Swaps in a minibinder against a TetR/AcrR family regulator

The target is a TetR/AcrR family transcriptional regulator C-terminal domain-containing protein from Bacilli: MGMSQFSKRAFADAFENMLISTPIEKIRITHLAKKVGTSPQTFYYHFKDKYDLIAWIYLQDYANVTSNQTQTFSATQLLQMNMVLHQRKHFYRKVFTDQSQNAIEGYAITHQMKHLRKAVTEWQSSPITIDQEMAILYHQYGVLNLFKDWLFDRLPIDVHTLSQFQYDRTPDFLKKALNSDDFENLQ

The starting design is a 67-residue minibinder: MITFDDFIKEAGKLIDLVVKHMPEKDQLADDLEELIEKAEKGEMSRDDANLYKKIKKEVVERLKAEQ

In silico complex, binder last:
Amino acid sequence: MGMSQFSKRAFADAFENMLISTPIEKIRITHLAKKVGTSPQTFYYHFKDKYDLIAWIYLQDYANVTSNQTQTFSATQLLQMNMVLHQRKHFYRKVFTDQSQNAIEGYAITHQMKHLRKAVTEWQSSPITIDQEMAILYHQYGVLNLFKDWLFDRLPIDVHTLSQFQYDRTPDFLKKALNSDDFENLQ
Amino acid sequence: MITFDDFIKEAGKLIDLVVKHMPEKDQLADDLEELIEKAEKGEMSRDDANLYKKIKKEVVERLKAEQ
């Protein structure tokens, strides 16, 4: 783990603490950096803005499940991902009711697409096709929005049903790419 | 020519300089933060670009005065 990840985590922890009592639009980077004991320039070295930081928190919660497992993409892995995100439900409920949620979701999709393109490219040893790109993007929108509906009790299913459905609808080529031996271990 | 990444780095440095050398003008730091967000969305107007140039000039003049 490099010094960059420690800095990003420090910003994330401070931001989540500030969000308890301060709406996202009122949290300023100068105040966040002061709370961390660093400079605004250090923040912008890591993140494009505070919404990029929120997306990073989301992606790290997802990544925490995969970093300690074999390269087996499964319904069980998705269940664990959804449960980890649920442990931070009060944070995510605030995020997904904020006026800026579209920007946050855009950053999260962009970062996840980068990761998934890499996995597919490495698995097939060729550039991802436009049809594959569209299939992954379509799937990511579905995964995120079903998660949101479940998180807000708008989808009357348990987390096992949600996770199994998300797994079952994962494109076959993407399941194969995510189960390849070399996908997981890069920083 | 300036890339978005170059703009963020420059604007971030300007925010640091405002905080360190111009604490009585903390609105300039807030303005810079908002300009970064507009630039990310592709929503920078001509007035926004002029504001950025004005803030940059004001910071440079403060630093020269402190030499």

The binder's first two helices lie against a site running from target Ile27 to Tyr51, with Tyr107 alongside. It mixes positive charges (Arg28, Lys48), polar groups (Thr30, Ser39, Gln41) and packing surfaces (Ile29, Pro40, Tyr44). All structures and binding outcomes here are computed, not measured. Each variant swaps binder residues in the baseline, the best design so far.

What does Glu33Ala + Glu40Leu do? In helix 2, Glu33 forms a salt bridge with target Arg28 and a hydrogen bond to the backbone of target Ile29, while Glu40 touches target Lys48 and hydrogen-bonds to target Tyr107. The pair is predicted to be harmful. No reliable binding arrangement emerges; the lost polar contacts may be responsible, but neither swap can be singled out.

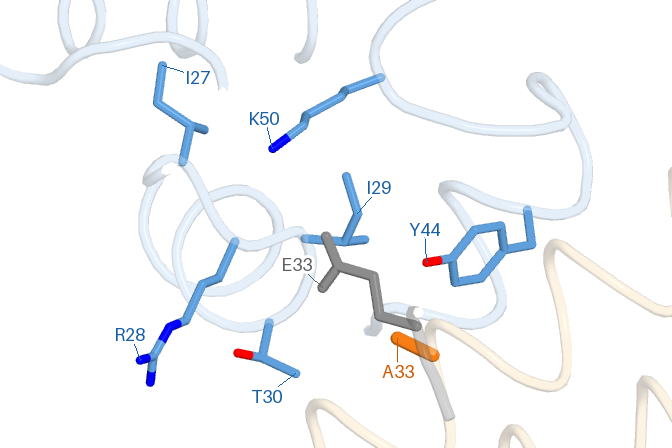
Glu33Ala near target Arg28, Ile29 and Tyr44, with the old side chain gray, the new one orange and target residues blue. Dashes in these pictures mark polar contacts in a single prediction; only those that persist from model to model count as bonds in the text.

How does Asp16Ile fare? Asp16, in helix 1, hydrogen-bonds to target Ser39 and the backbone of target Gln41. Predicted binding is reduced, and the binder's placement is uncertain. Isoleucine's side chain cannot accept hydrogen bonds, which probably makes it a poor match here.

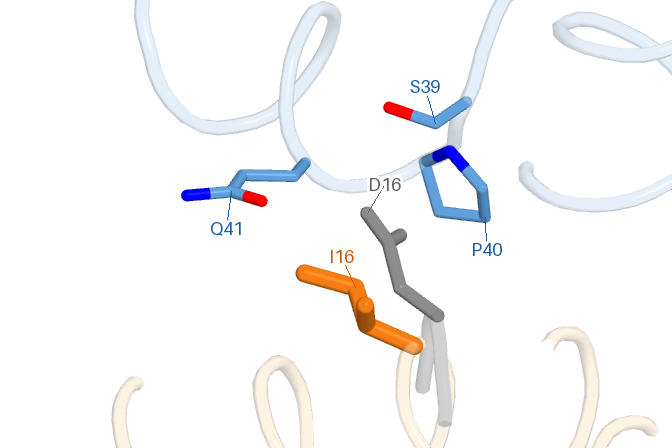
Asp16Ile beside target Ser39, Pro40 and Gln41.

What follows from Glu34Gly, where the helix 2 glutamate forms a salt bridge with target Arg28? The swap is expected to reduce affinity. Its contacts cannot be assigned, but glycine removes the charge and may also loosen the helix.

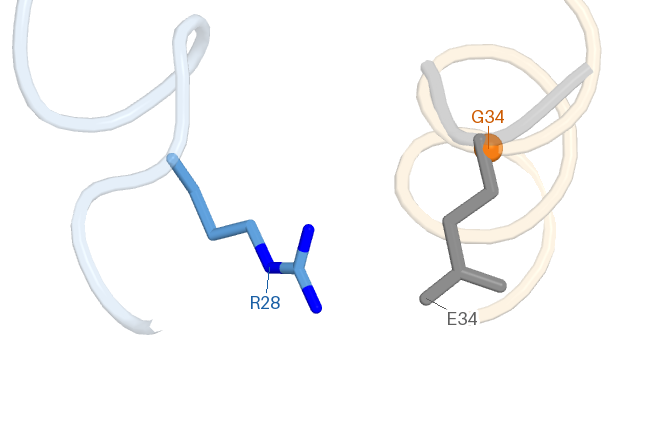
Glu34Gly overlaid on the earlier pose, with target Arg28.

What about Ala29Asn + Glu40Gln? Ala29, in helix 2, only grazes target Thr30, and Glu40 lies against target Lys48 and Tyr107. The combination is predicted to be deleterious. With no dependable model of the complex, extra bulk at 29 and lost charge at 40 both remain possible causes.

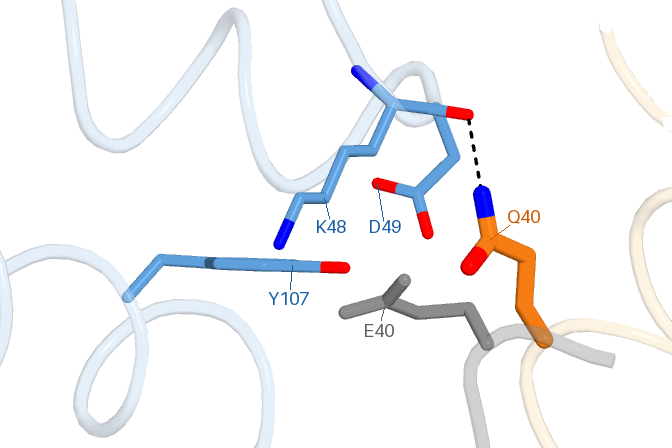
Glu40Gln near target Lys48, Asp49 and Tyr107.

Does Asp30His change anything? Asp30, in helix 2, has only marginal contact with target Arg28. Predicted binding is reduced. Where the histidine would sit is unclear, though giving up a negative charge near the arginine is a plausible cost.

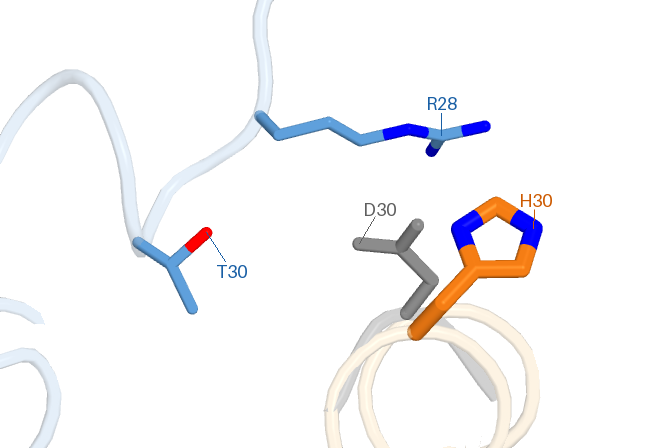
Asp30His overlaid on the earlier pose, with target Arg28 and Thr30.

What happens with Glu33Gln, at the residue linking target Arg28 and the Ile29 backbone? The swap is predicted to be harmful and leaves the docking unresolved. Glutamine keeps roughly the shape of glutamate, so the charge itself seems to matter.

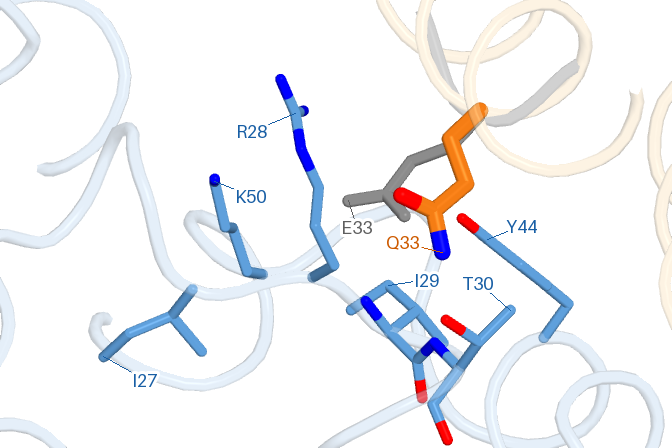
Glu33Gln overlaid on the earlier pose, near target Arg28, Ile29 and Lys50.

How does Glu34Asp compare, given the glutamate's salt bridge with target Arg28? It is expected to enhance affinity greatly and becomes the baseline. Asp34 keeps the bridge, and binder Asp30 now engages the same arginine through a salt bridge and a backbone hydrogen bond. The shorter side chain may hold Arg28 where the neighboring acids can share it.

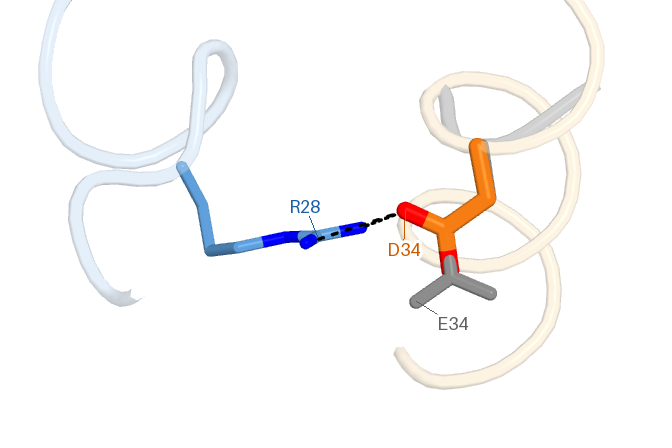
Glu34Asp beside target Arg28.

What does Asp30Asn + Asp34Asn do to a baseline in which both aspartates pair with target Arg28? Predicted binding is reduced. Asn30 retains the packing and backbone hydrogen bond, and Asn34 hydrogen-bonds to the arginine, but the salt bridges are gone. Neutral amides appear to be an incomplete substitute for charge, though the two swaps cannot be separated.

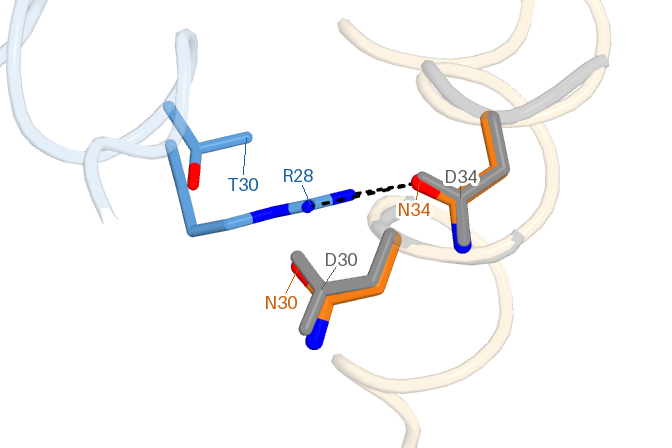
Asp30Asn + Asp34Asn with target Arg28 and Thr30.

What is the effect of Glu40Val? In this baseline, Glu40 rests against target Tyr107 and hydrogen-bonds to it. The swap is predicted to be deleterious. The binder adopts a different pose, with Val40 against target Gln41 and Tyr44, so the cost may reflect the rearrangement as much as the local change.

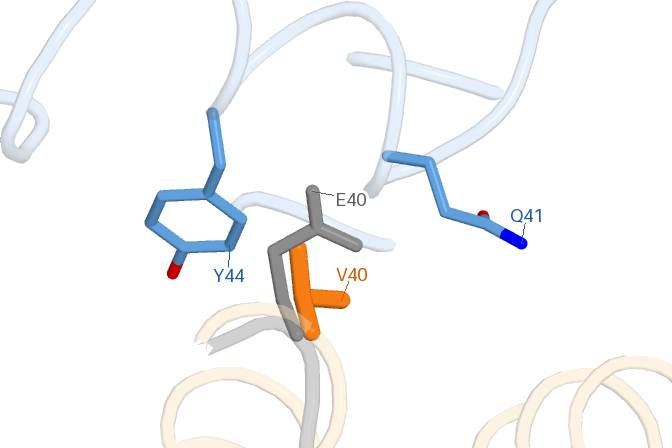
Glu40Val with target Gln41 and Tyr44, the old binder overlaid on the new pose.

How does Glu33Tyr fare at the position that contacts target Arg28 and Ile29? A large drop in affinity is expected, and no trustworthy complex results. Tyrosine lacks the charge, as glutamine did, and its ring may also crowd the site.

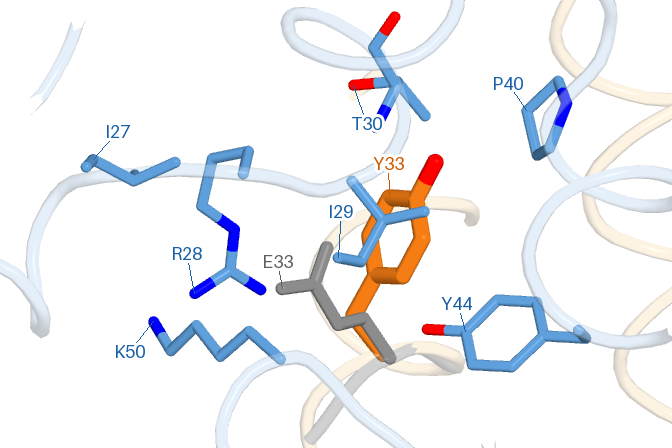
Glu33Tyr overlaid on the earlier pose, near target Arg28, Ile29, Pro40 and Tyr44.

What comes of Asp16Leu + Asp34Gln? Here Asp16 hydrogen-bonds to the backbone of target Gln41, and Asp34 pairs with target Arg28. Predicted binding is sharply reduced. The new contacts are unknown, but each swap removes a carboxylate from a polar partner, and either or both could be responsible.

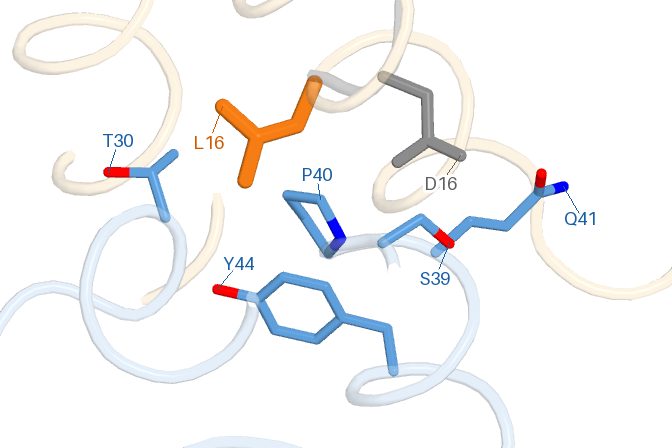
Asp16Leu overlaid on the earlier pose, near target Ser39, Pro40 and Gln41.

And Gly12Met + Glu33Phe? Gly12, in helix 1, brushes target Gln41 and Tyr44, while Glu33 holds target Arg28 and Ile29. The pair is predicted to be very harmful, and the binder cannot be placed reliably. Losing Glu33 could be explanation enough, so little can be concluded about methionine at 12.

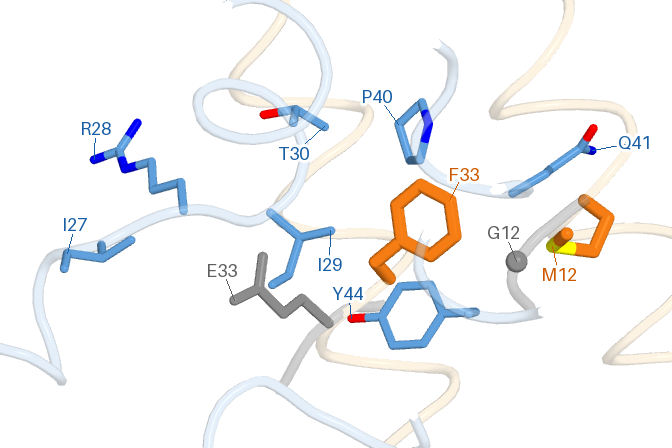
Gly12Met + Glu33Phe near target Arg28, Ile29, Gln41 and Tyr44.

What does Ile8Leu + Glu40Leu bring? Ile8, in helix 1, nestles against target Tyr44 and Lys48, and Glu40 hydrogen-bonds to target Tyr107. The variant is expected to reduce affinity greatly. It has no well-defined pose; altered branching at 8 might spoil the packing, and leucine at 40 cannot keep the hydrogen bond, but neither effect is isolated.

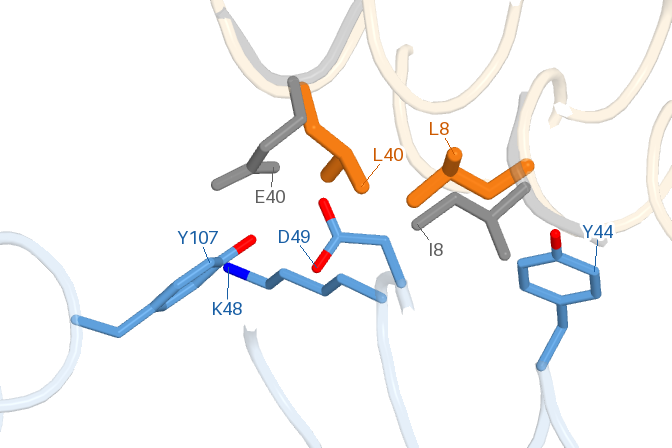
Ile8Leu + Glu40Leu overlaid on the earlier pose, with target Tyr44, Lys48, Asp49 and Tyr107.

How does Phe4Val + Asp26Glu turn out? Phe4, in helix 1, leans on target Lys48, while Asp26, in helix 2, has no consistent target partner. Predicted binding is improved, and both swaps join the baseline. Val4 makes no lasting contact, but Glu26 hydrogen-bonds to target His31. Binder Asp5 also gains a salt bridge with target Lys48, and binder Lys13 settles against target Gln41. Longer reach at 26 or more room around the target lysine could each contribute.

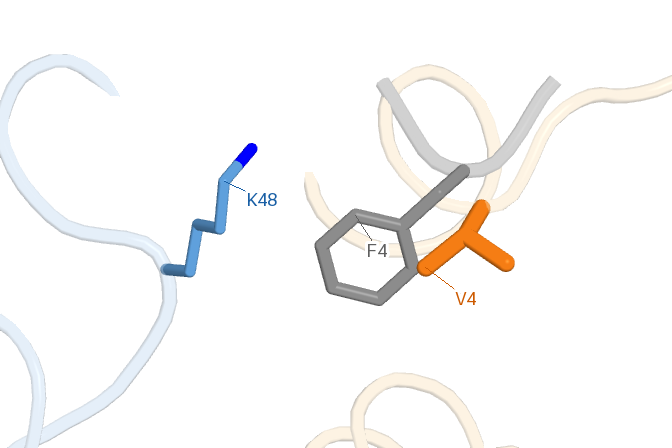
Phe4Val beside target Lys48.

What about Asp5Tyr, at the helix 1 residue now paired with target Lys48? It is predicted to be strongly deleterious. Tyr5 finds no stable partner, and binder Glu40 loses its hydrogen bond to target Tyr107 and sits near the like charge of target Asp49. The penalty may come from this wider disturbance as well as the missing bridge.

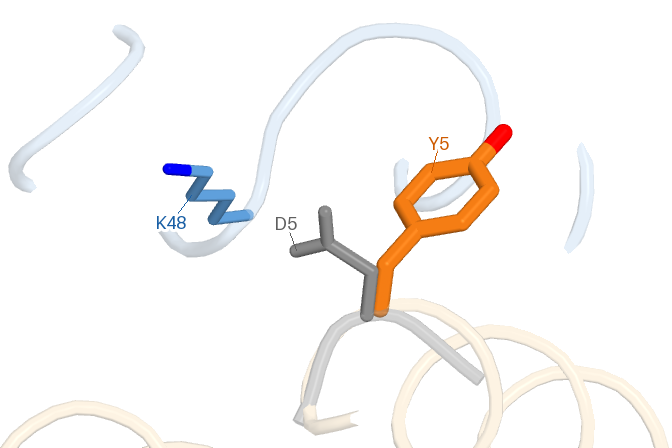
Asp5Tyr beside target Lys48.

What does Glu40Val do in the present baseline, where Glu40 touches target Lys48 and hydrogen-bonds to target Tyr107? Here it is predicted to be beneficial and is carried forward. Val40 sits against target Lys48, although the salt bridge from binder Asp5 is lost. Valine may suit the lysine's hydrocarbon stem while removing an acid near target Asp49. The same swap was unfavorable, in a different pose, before Val4 and Glu26 were present, so its value seems to depend on that background.

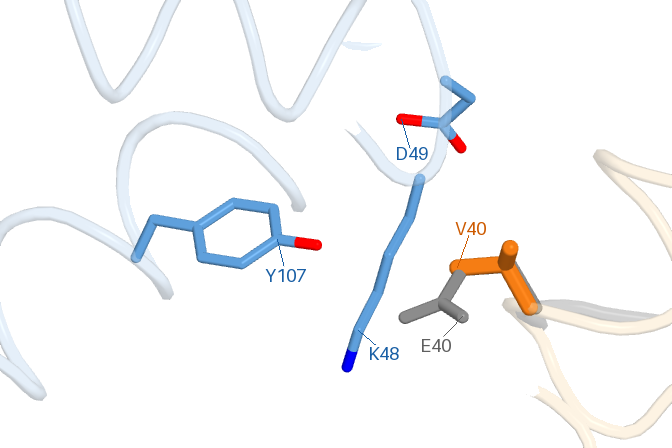
Glu40Val near target Lys48, Asp49 and Tyr107.

The best design overall carries Phe4Val + Asp26Glu + Glu34Asp + Glu40Val, with a confidently modeled interface and predicted binding far better than the start's. Its sequence is: MITVDDFIKEAGKLIDLVVKHMPEKEQLADDLEDLIEKAVKGEMSRDDANLYKKIKKEVVERLKAEQ

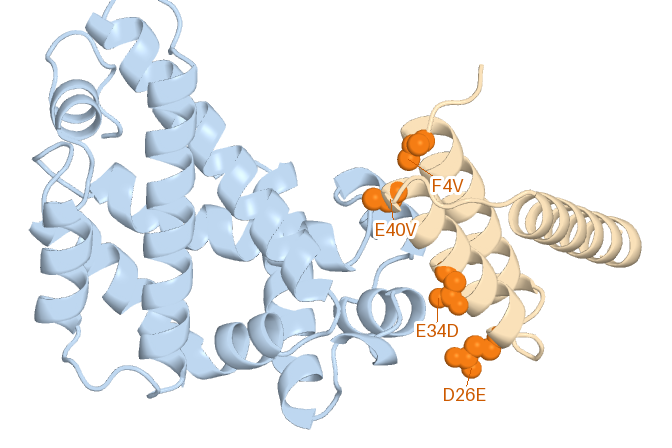
The whole final complex, with the target pale blue, the binder pale orange and the side chains that differ from the start as orange spheres.

The predictions favor, above all, an acidic cluster around target Arg28: binder Asp30, Glu33 and Asp34, with Glu33 also reaching the backbone of target Ile29 and aspartate much preferred to glutamate at 34. They also favor binder Asp16 as a hydrogen-bond acceptor for target Ser39 and the Gln41 backbone. Nonpolar binder residues supply the packing, with Ile8, Ile15 and Ile36 around target Tyr44 and Val19 on target Thr30, although no variant changes any of these alone.

Binder Val4 and Glu26 are favored as a pair, the glutamate reaching target His31, and valine at 40 is favored against target Lys48 once that pair is present. The predictions argue against neutralizing the acids around target Arg28, placing a hydrophobic side chain at binder position 16, or putting an aromatic ring at 33 or tyrosine at 5.